Student: The target is an autophagy-related protein from Steinernema: MQRVSVFQWEHSLKERLADAEHILTESSGERVPVVVERVSQSNLQPIIRKNHAIPVHWNFMTFIMFVRKWLRLKPEESLVCIVNETIPSMTTTMGEIYKSHKQEDKFVYFHYCEENVFG
The starting binder is a nanobody, numbered sequentially along its chain: QVQLQESGGGLVQAGGSLRLSCAASGNISSKFRMGWYRQAPGKEREFVAGIVGDQTYYADSVKGRFTISRDNAKNTVYLQMNSLKPEDTAVYYCAAKSPSRGNWYWGQGTQVTVSS

Backbone model:
Amino acid sequence: MQRVSVFQWEHSLKERLADAEHILTESSGERVPVVVERVSQSNLQPIIRKNHAIPVHWNFMTFIMFVRKWLRLKPEESLVCIVNETIPSMTTTMGEIYKSHKQEDKFVYFHYCEENVFG
Amino acid sequence: QVQLQESGGGLVQAGGSLRLSCAASGNISSKFRMGWYRQAPGKEREFVAGIVGDQTYYADSVKGRFTISRDNAKNTVYLQMNSLKPEDTAVYYCAAKSPSRGNWYWGQGTQVTVSS
């Protein structure tokens, strides 16, 4: 069981594989393919473009700060990013997360929401 | 060259049910992605449910309450909406996409209003 992805609904497996392969090839493996989607119950702003190439050496804290800036969140506003219904350690690298959680289309999927929506 | 026409919207009390229909005309097949999106006042249009071939997809907020189905002989997609909540109030749009990186086709929308 996994959380539904609008990206997976809108794009076939073949299309998603092509996009992920392009990111990996163009970055020579220095970036990992990532999908970032809002949890459907969240009141946070949606991120229009869902697929991204994220530096492999960023830790999860850096990734979260990137998403916060993207959403223009104020310091008092909460943000949780989940992968496979879990929250990685803040020091885990995006490369480690990718290796552990990439799906068959070679993307890793994050869903974001406010802390009170997560649980 | 694909046209979509929604029907079945209306006013319903919370806890009630409603069935939306989307008739597609033009050059369409079971390989097209067909589905439903909705837009409440002041909000972004959001995915509700979709079907391609035998595979169905549901937004988490509607899973277990809504069912999408397709009648390929009639080129019609249905959305059975049960256990409706005031939060389901929105204009519901039918959408279709060809199997490659083709364009999306959209209907004009049908209003669903769920009273408390």
How does it sit?

Tutor: All structures and binding effects here are computed from modelled interfaces, not measured. The nanobody lies against a helical stretch near the target's N-terminus. Binder Arg33, Phe47, Tyr57 and Trp104 surround target Trp9, while binder Tyr37 hydrogen-bonds to target Trp9 and Glu10. Binder Lys97 bonds to the backbone of that glutamate. Salt bridges join binder Arg101 to target Asp19 and binder Asp60 to target Arg3.

Student: Each trial edits the binder and is compared with the incumbent, the best design so far. What does Val52Thr do in CDR2?

Tutor: It is predicted to be damaging. Both side chains only graze target Trp9, and binder Arg33 loses its contact with target Ser12. Threonine has a similar shape but is more polar, which may suit this spot less well.

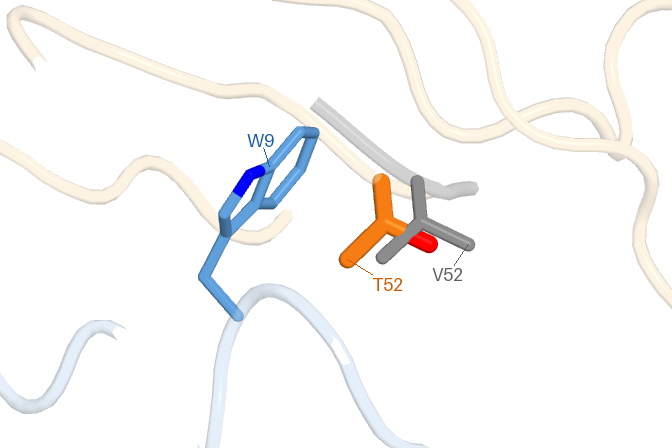
Val52Thr near target Trp9, with the old side chain gray, the new one orange and target residues blue. The close-ups each come from a single predicted structure, whose polar contacts are dashed; the text counts only contacts that most of the models share.

Student: And Lys97Arg in CDR3?

Tutor: That is predicted to be tolerated. Arginine keeps the hydrogen bond to the backbone of target Glu10 and adds a salt bridge to target Glu15. The extra pairing brings no clear gain, so lysine stays.

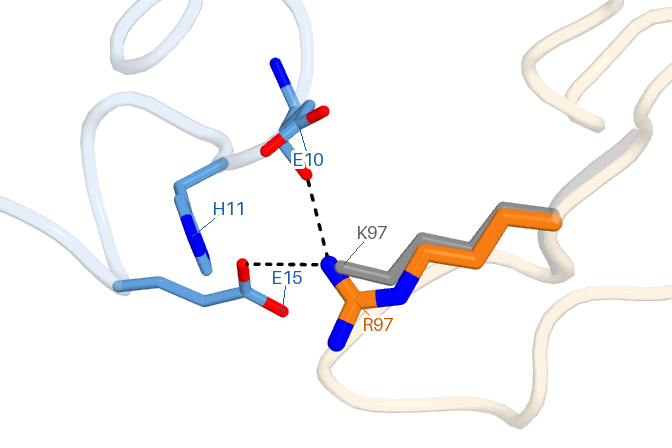
Lys97Arg with target Glu10, His11 and Glu15.

Student: What about Gly35Met in CDR1?

Tutor: Expect a much weaker binder. Glycine sits just beside target Trp9, and with methionine no reliable binding pose emerges. A long side chain probably takes up room that the target's indole ring needs.

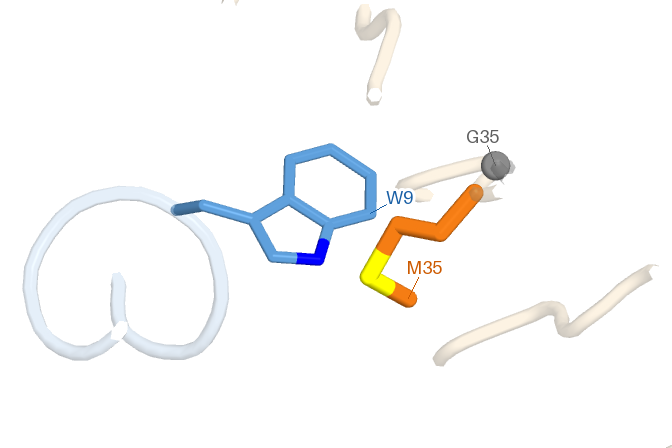
Gly35Met laid onto the earlier pose, with target Trp9.

Student: How does Tyr57Phe + Gly102Arg + Trp104Phe fare?

Tutor: The combination is predicted to be advantageous and becomes the incumbent. In CDR2, Phe57 keeps the contact with target Trp9 and adds target Gln8. In CDR3, Phe104 rests against target Trp9 and Glu10, as tryptophan did. Gly102 had no lasting contact, but Arg102 lies against target Glu15 and pairs with Asp19, taking over both roles from binder Arg101. Binder Arg33 also ends up near the like charge of target Arg16. With the edits made together, none can be singled out for credit.

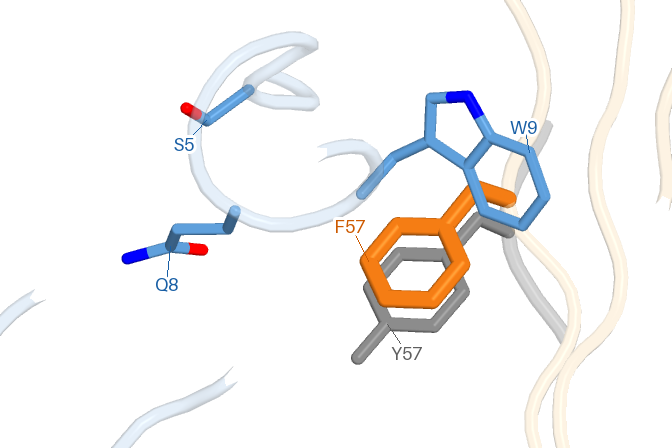
Tyr57Phe with target Ser5, Gln8 and Trp9.

Student: What happens with Gly35Asn?

Tutor: This variant is expected to be a weaker binder. Asparagine gains a hydrogen bond to target Trp9, but binder Tyr37 loses its own. The pose adjusts: binder Phe57 reaches target Ser5 and Val6, binder Asp60 bonds to target Ser40, and binder Arg33 leaves target Ser12. Even a modest polar side chain seems to disturb the way Trp9 is seated.

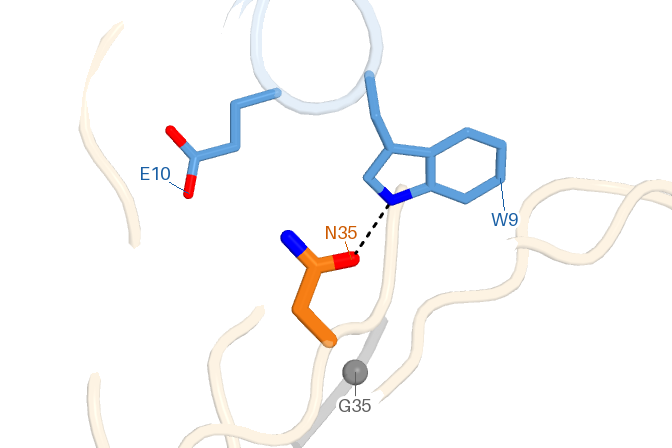
Gly35Asn with target Trp9 and Glu10, the old binder laid onto the new pose.

Student: And Gly50Ser + Phe57Leu + Arg102Ser?

Tutor: Together they are predicted to be severely damaging, and the complex has no dependable pose. They add a side chain in CDR2 close to target Trp9, remove an aromatic ring from target Gln8 and Trp9, and take away the charge that paired with target Asp19. Any of these could contribute.

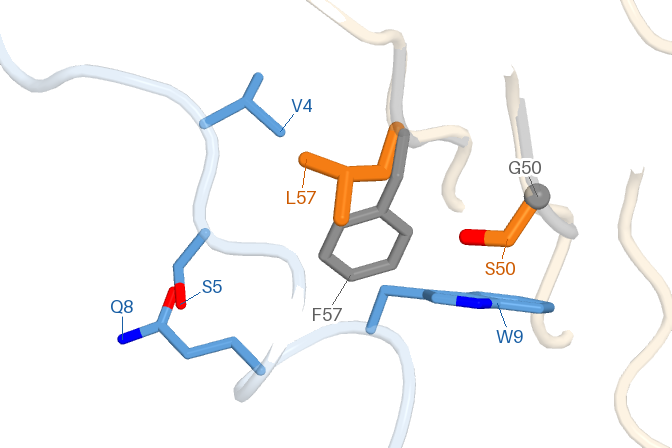
Phe57Leu and Gly50Ser laid onto the earlier pose, with target Val4, Ser5, Gln8 and Trp9.

Student: What if Phe57Tyr restores the original residue?

Tutor: It is predicted to be tolerated, and the incumbent stands. Tyrosine gives up target Gln8 but still lies against Trp9. The hydroxyl appears to matter little, which suggests that the earlier gain came mainly from one or both CDR3 edits.

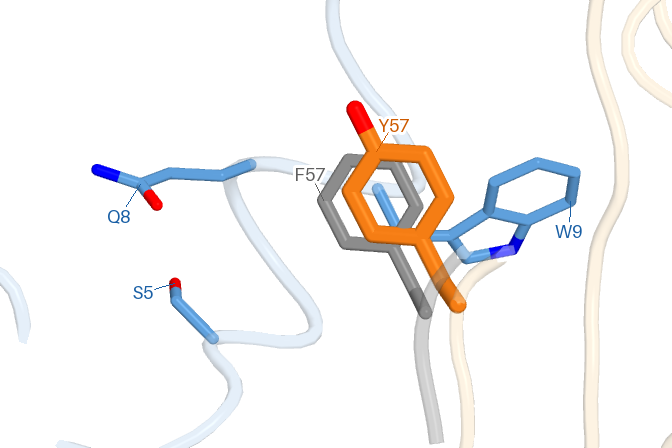
Phe57Tyr with target Ser5, Gln8 and Trp9.

Student: How about Gly50Glu + Phe57Asn + Tyr58Phe, all in CDR2?

Tutor: A far weaker binder is expected, with no convincing pose. Tyr58 only brushed target Val4. The other edits put a charge beside target Trp9 and replace a ring against it with a small polar group. Both look ill suited to an indole, though their effects cannot be separated.

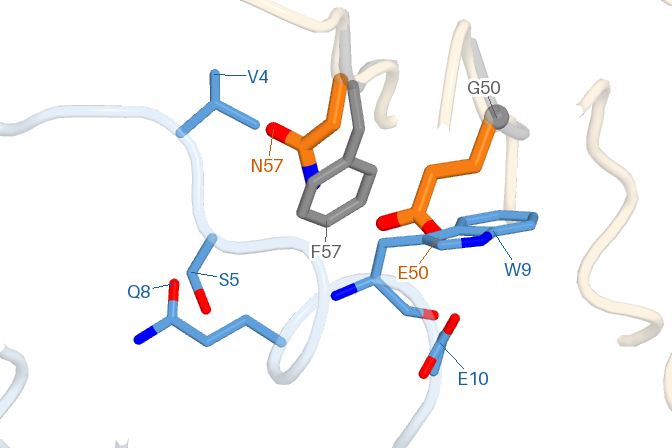
Phe57Asn and Gly50Glu laid onto the earlier pose, with target Val4, Ser5, Gln8, Trp9 and Glu10.

Student: What does Phe57Trp do?

Tutor: The prediction is that it is tolerated, with no clear gain, so phenylalanine stays. The larger ring still meets target Trp9, although the Gln8 contact goes, as does the salt bridge from binder Asp60 to target Arg3. Position 57 seems to accept any of these aromatic rings.

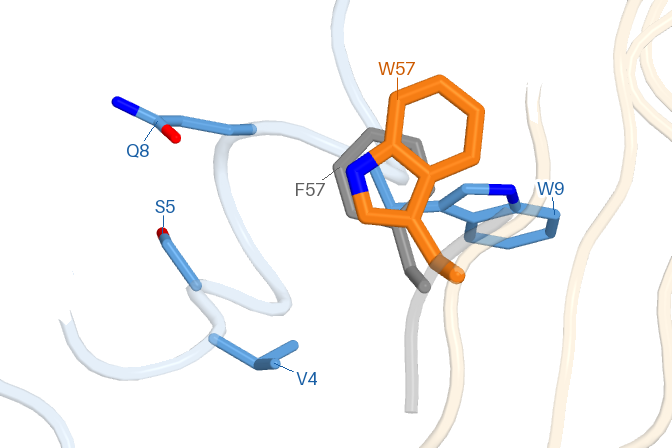
Phe57Trp with target Val4, Ser5, Gln8 and Trp9.

Student: And Arg33Gln in CDR1?

Tutor: That is predicted to be highly damaging. Glutamine still touches target Trp9 and hydrogen-bonds to its backbone, and it removes the like charge near target Arg16. But the contact with target Ser12 disappears, and binder Lys97 loses its bond to the backbone of target Glu10. Arginine's reach or charge apparently outweighs any repulsion.

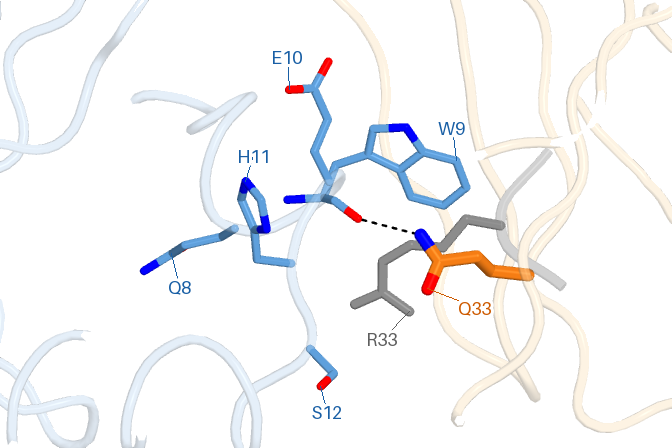
Arg33Gln with target Gln8, Trp9, Glu10, His11 and Ser12.

Student: What comes of Phe104Ile?

Tutor: It is expected to give a much weaker binder. Isoleucine keeps target Glu10 but no longer reaches Trp9. Binder Tyr37 and Lys97 still touch target Trp9 and Glu10 respectively, but lose their hydrogen bonds to those residues. A flat ring at 104 probably both covers the indole and helps align the neighbouring polar groups, which a branched side chain does poorly.

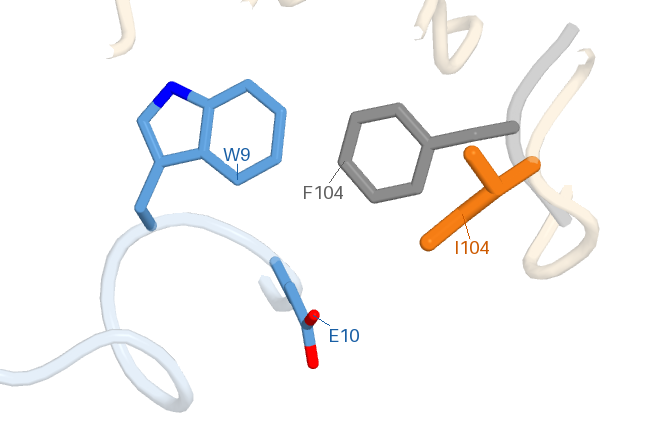
Phe104Ile with target Trp9 and Glu10.

Student: What about Gly35Arg?

Tutor: It is predicted to be severely damaging. Glycine's light contact with target Trp9 gives way to a complex with no reliable pose. Methionine, asparagine and arginine differ greatly in chemistry, yet all do worse than glycine, so lack of space is the likeliest shared cause.

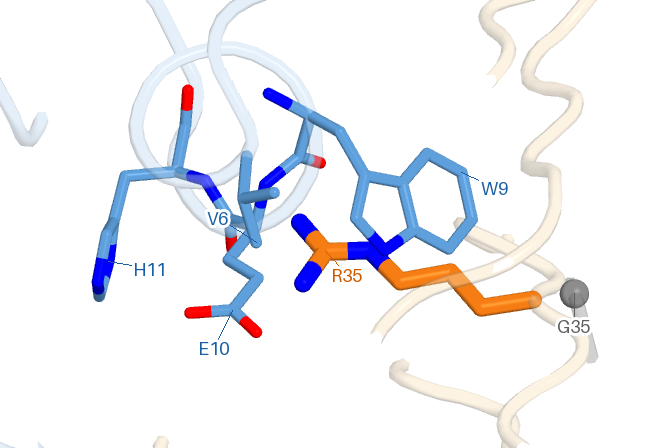
Gly35Arg laid onto the earlier pose, with target Val6, Trp9, Glu10 and His11.

Student: And Met34Tyr + Gly50Trp + Val52Leu, across CDR1 and CDR2?

Tutor: This design is expected to be a far weaker binder, and its placement on the target is uncertain. Each original residue only skims target Trp9, and each replacement is larger. Crowding is a plausible explanation, but it cannot be pinned on one edit.

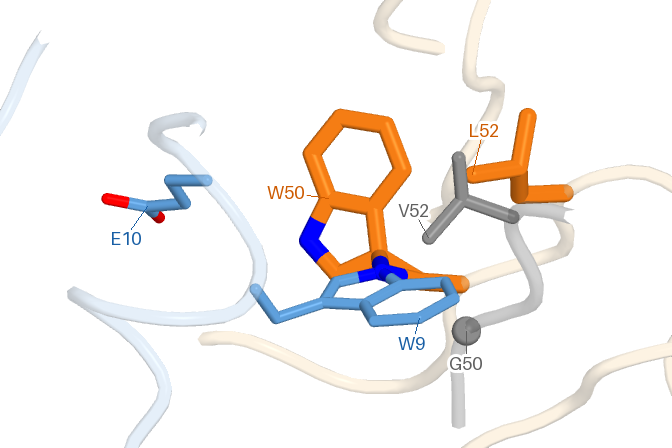
Gly50Trp and Val52Leu with target Trp9 and Glu10.

Student: How does Tyr58Ile do?

Tutor: It is predicted to be advantageous, and Ile58 is carried into the new incumbent. Like tyrosine, it makes only a glancing contact with target Val4, and the salt bridge from binder Asp60 to target Arg3 is lost. The contacts do not explain the gain, though that bridge appears dispensable.

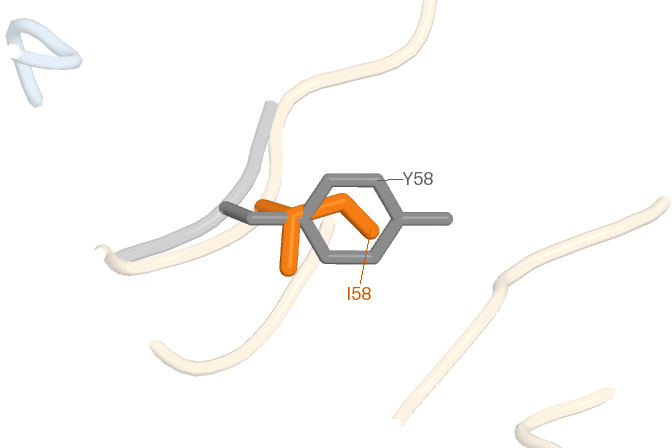
Tyr58Ile, with no target residue close enough to be drawn.

Student: What does Arg33Leu do?

Tutor: Expect a much weaker binder, with no trustworthy pose. Arginine touched target Trp9 and Ser12 and bonded to the Trp9 backbone, a bond that leucine's side chain cannot make. Since glutamine kept that bond and also did badly, the position probably needs arginine's length or charge as well.

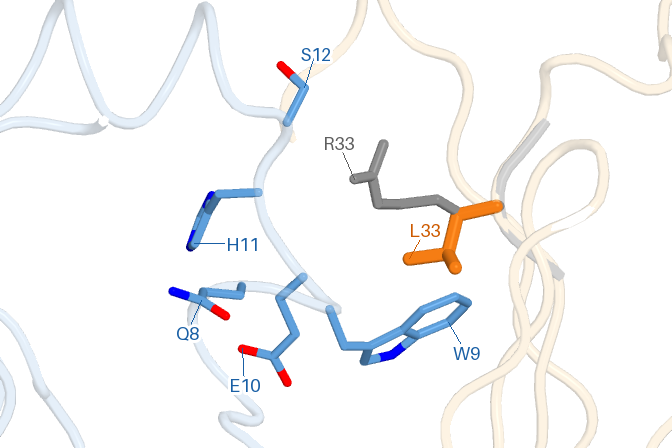
Arg33Leu laid onto the earlier pose, with target Gln8, Trp9, Glu10, His11 and Ser12.

Student: What about Lys97Arg on this incumbent?

Tutor: Again it is predicted to be tolerated, and lysine stays. Here lysine already pairs with target Glu15 and bonds to the Glu10 backbone, and arginine does the same. Binder Arg33 gains contact with target Glu10 and moves away from Arg16, to no clear benefit. Either positive side chain seems to serve.

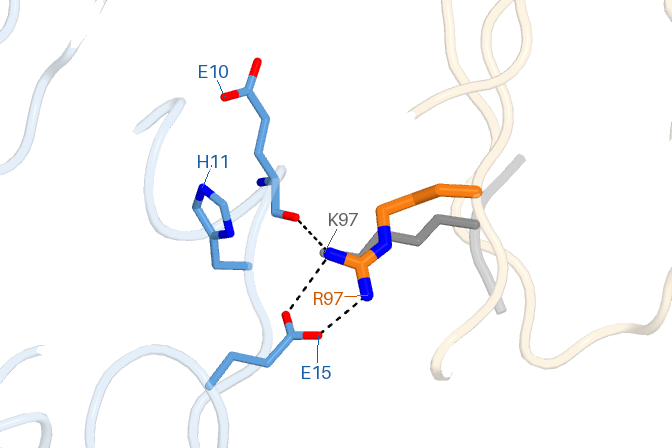
Lys97Arg with target Glu10, His11 and Glu15.

Student: And Gly50Tyr + Pro99Gln + Arg102Tyr?

Tutor: The set is predicted to be highly damaging and yields no credible pose. It adds bulk beside target Trp9, replaces a rigid CDR3 proline that brushed target Glu15, and removes the charge facing target Asp19. Every design that replaces Gly50 has fared badly, but always with other edits, so its role remains an inference.

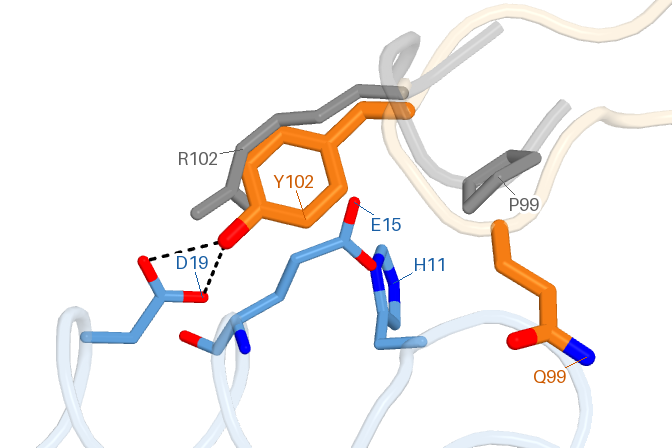
Arg102Tyr and Pro99Gln with target His11, Glu15 and Asp19.

Student: What happens with Ala59Gln in CDR2?

Tutor: This is expected to be a stronger binder, and it becomes the incumbent. Alanine only grazed target Val4, whereas glutamine reaches Ser40 in a target loop. A longer polar side chain plausibly suits that polar edge and widens the interface.

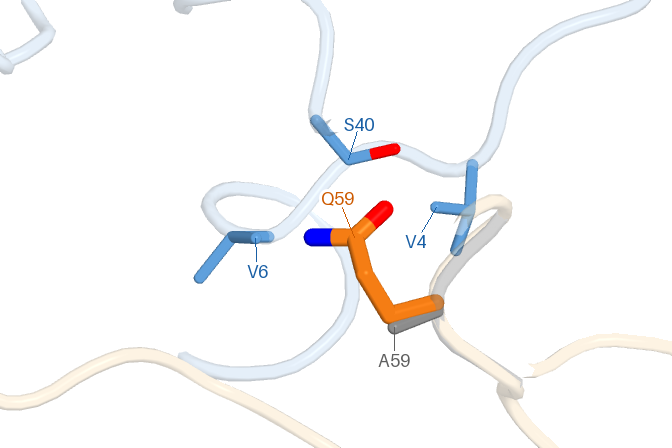
Ala59Gln with target Val4, Val6 and Ser40.

Student: Which design is best overall?

Tutor: The one carrying Tyr57Phe + Tyr58Ile + Ala59Gln + Gly102Arg + Trp104Phe. It has a confidently modelled interface and is expected to be a much stronger binder than the start: QVQLQESGGGLVQAGGSLRLSCAASGNISSKFRMGWYRQAPGKEREFVAGIVGDQTFIQDSVKGRFTISRDNAKNTVYLQMNSLKPEDTAVYYCAAKSPSRRNFYWGQGTQVTVSS

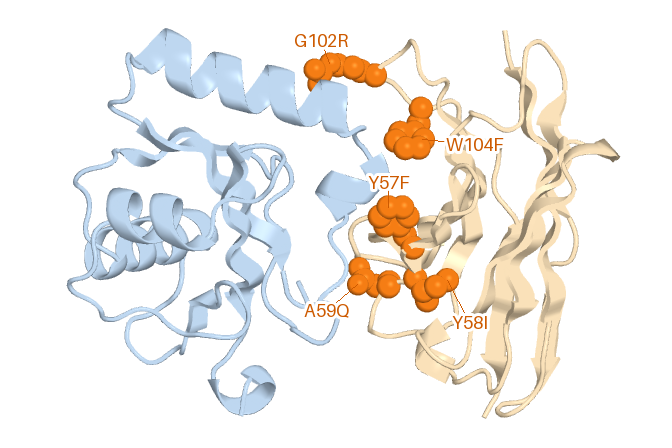
The final complex, with the target pale blue, the binder pale orange and the side chains that differ from the start as orange spheres.

Student: So what does this target want from a binder?

Tutor: Above all, the predictions favor a well-fitted pocket for target Trp9. In the binder, that means an aromatic ring at 104, Arg33 alongside, and glycine at 35 to leave room, probably at 50 too. Position 57 accepts phenylalanine, tyrosine or tryptophan, and 52 prefers valine to threonine. Framework Tyr37 and Phe47 complete the pocket, though neither was varied.

Facing target Glu10, Glu15 and Asp19, the favored designs carry positive charge, with lysine or arginine at binder 97 and arginine at 102. At the edge, the predictions favor Ile58, and Gln59 against target Ser40. Nearby, binder Ser61 makes a backbone hydrogen bond with that serine, and binder Glu46 pairs with target Arg38.

The predictions argue against crowding target Trp9, removing the ring at binder 104, or trading binder Arg33 for a shorter neutral residue. An added hydrogen bond or salt bridge is not enough by itself, especially if it disturbs the fit around that tryptophan.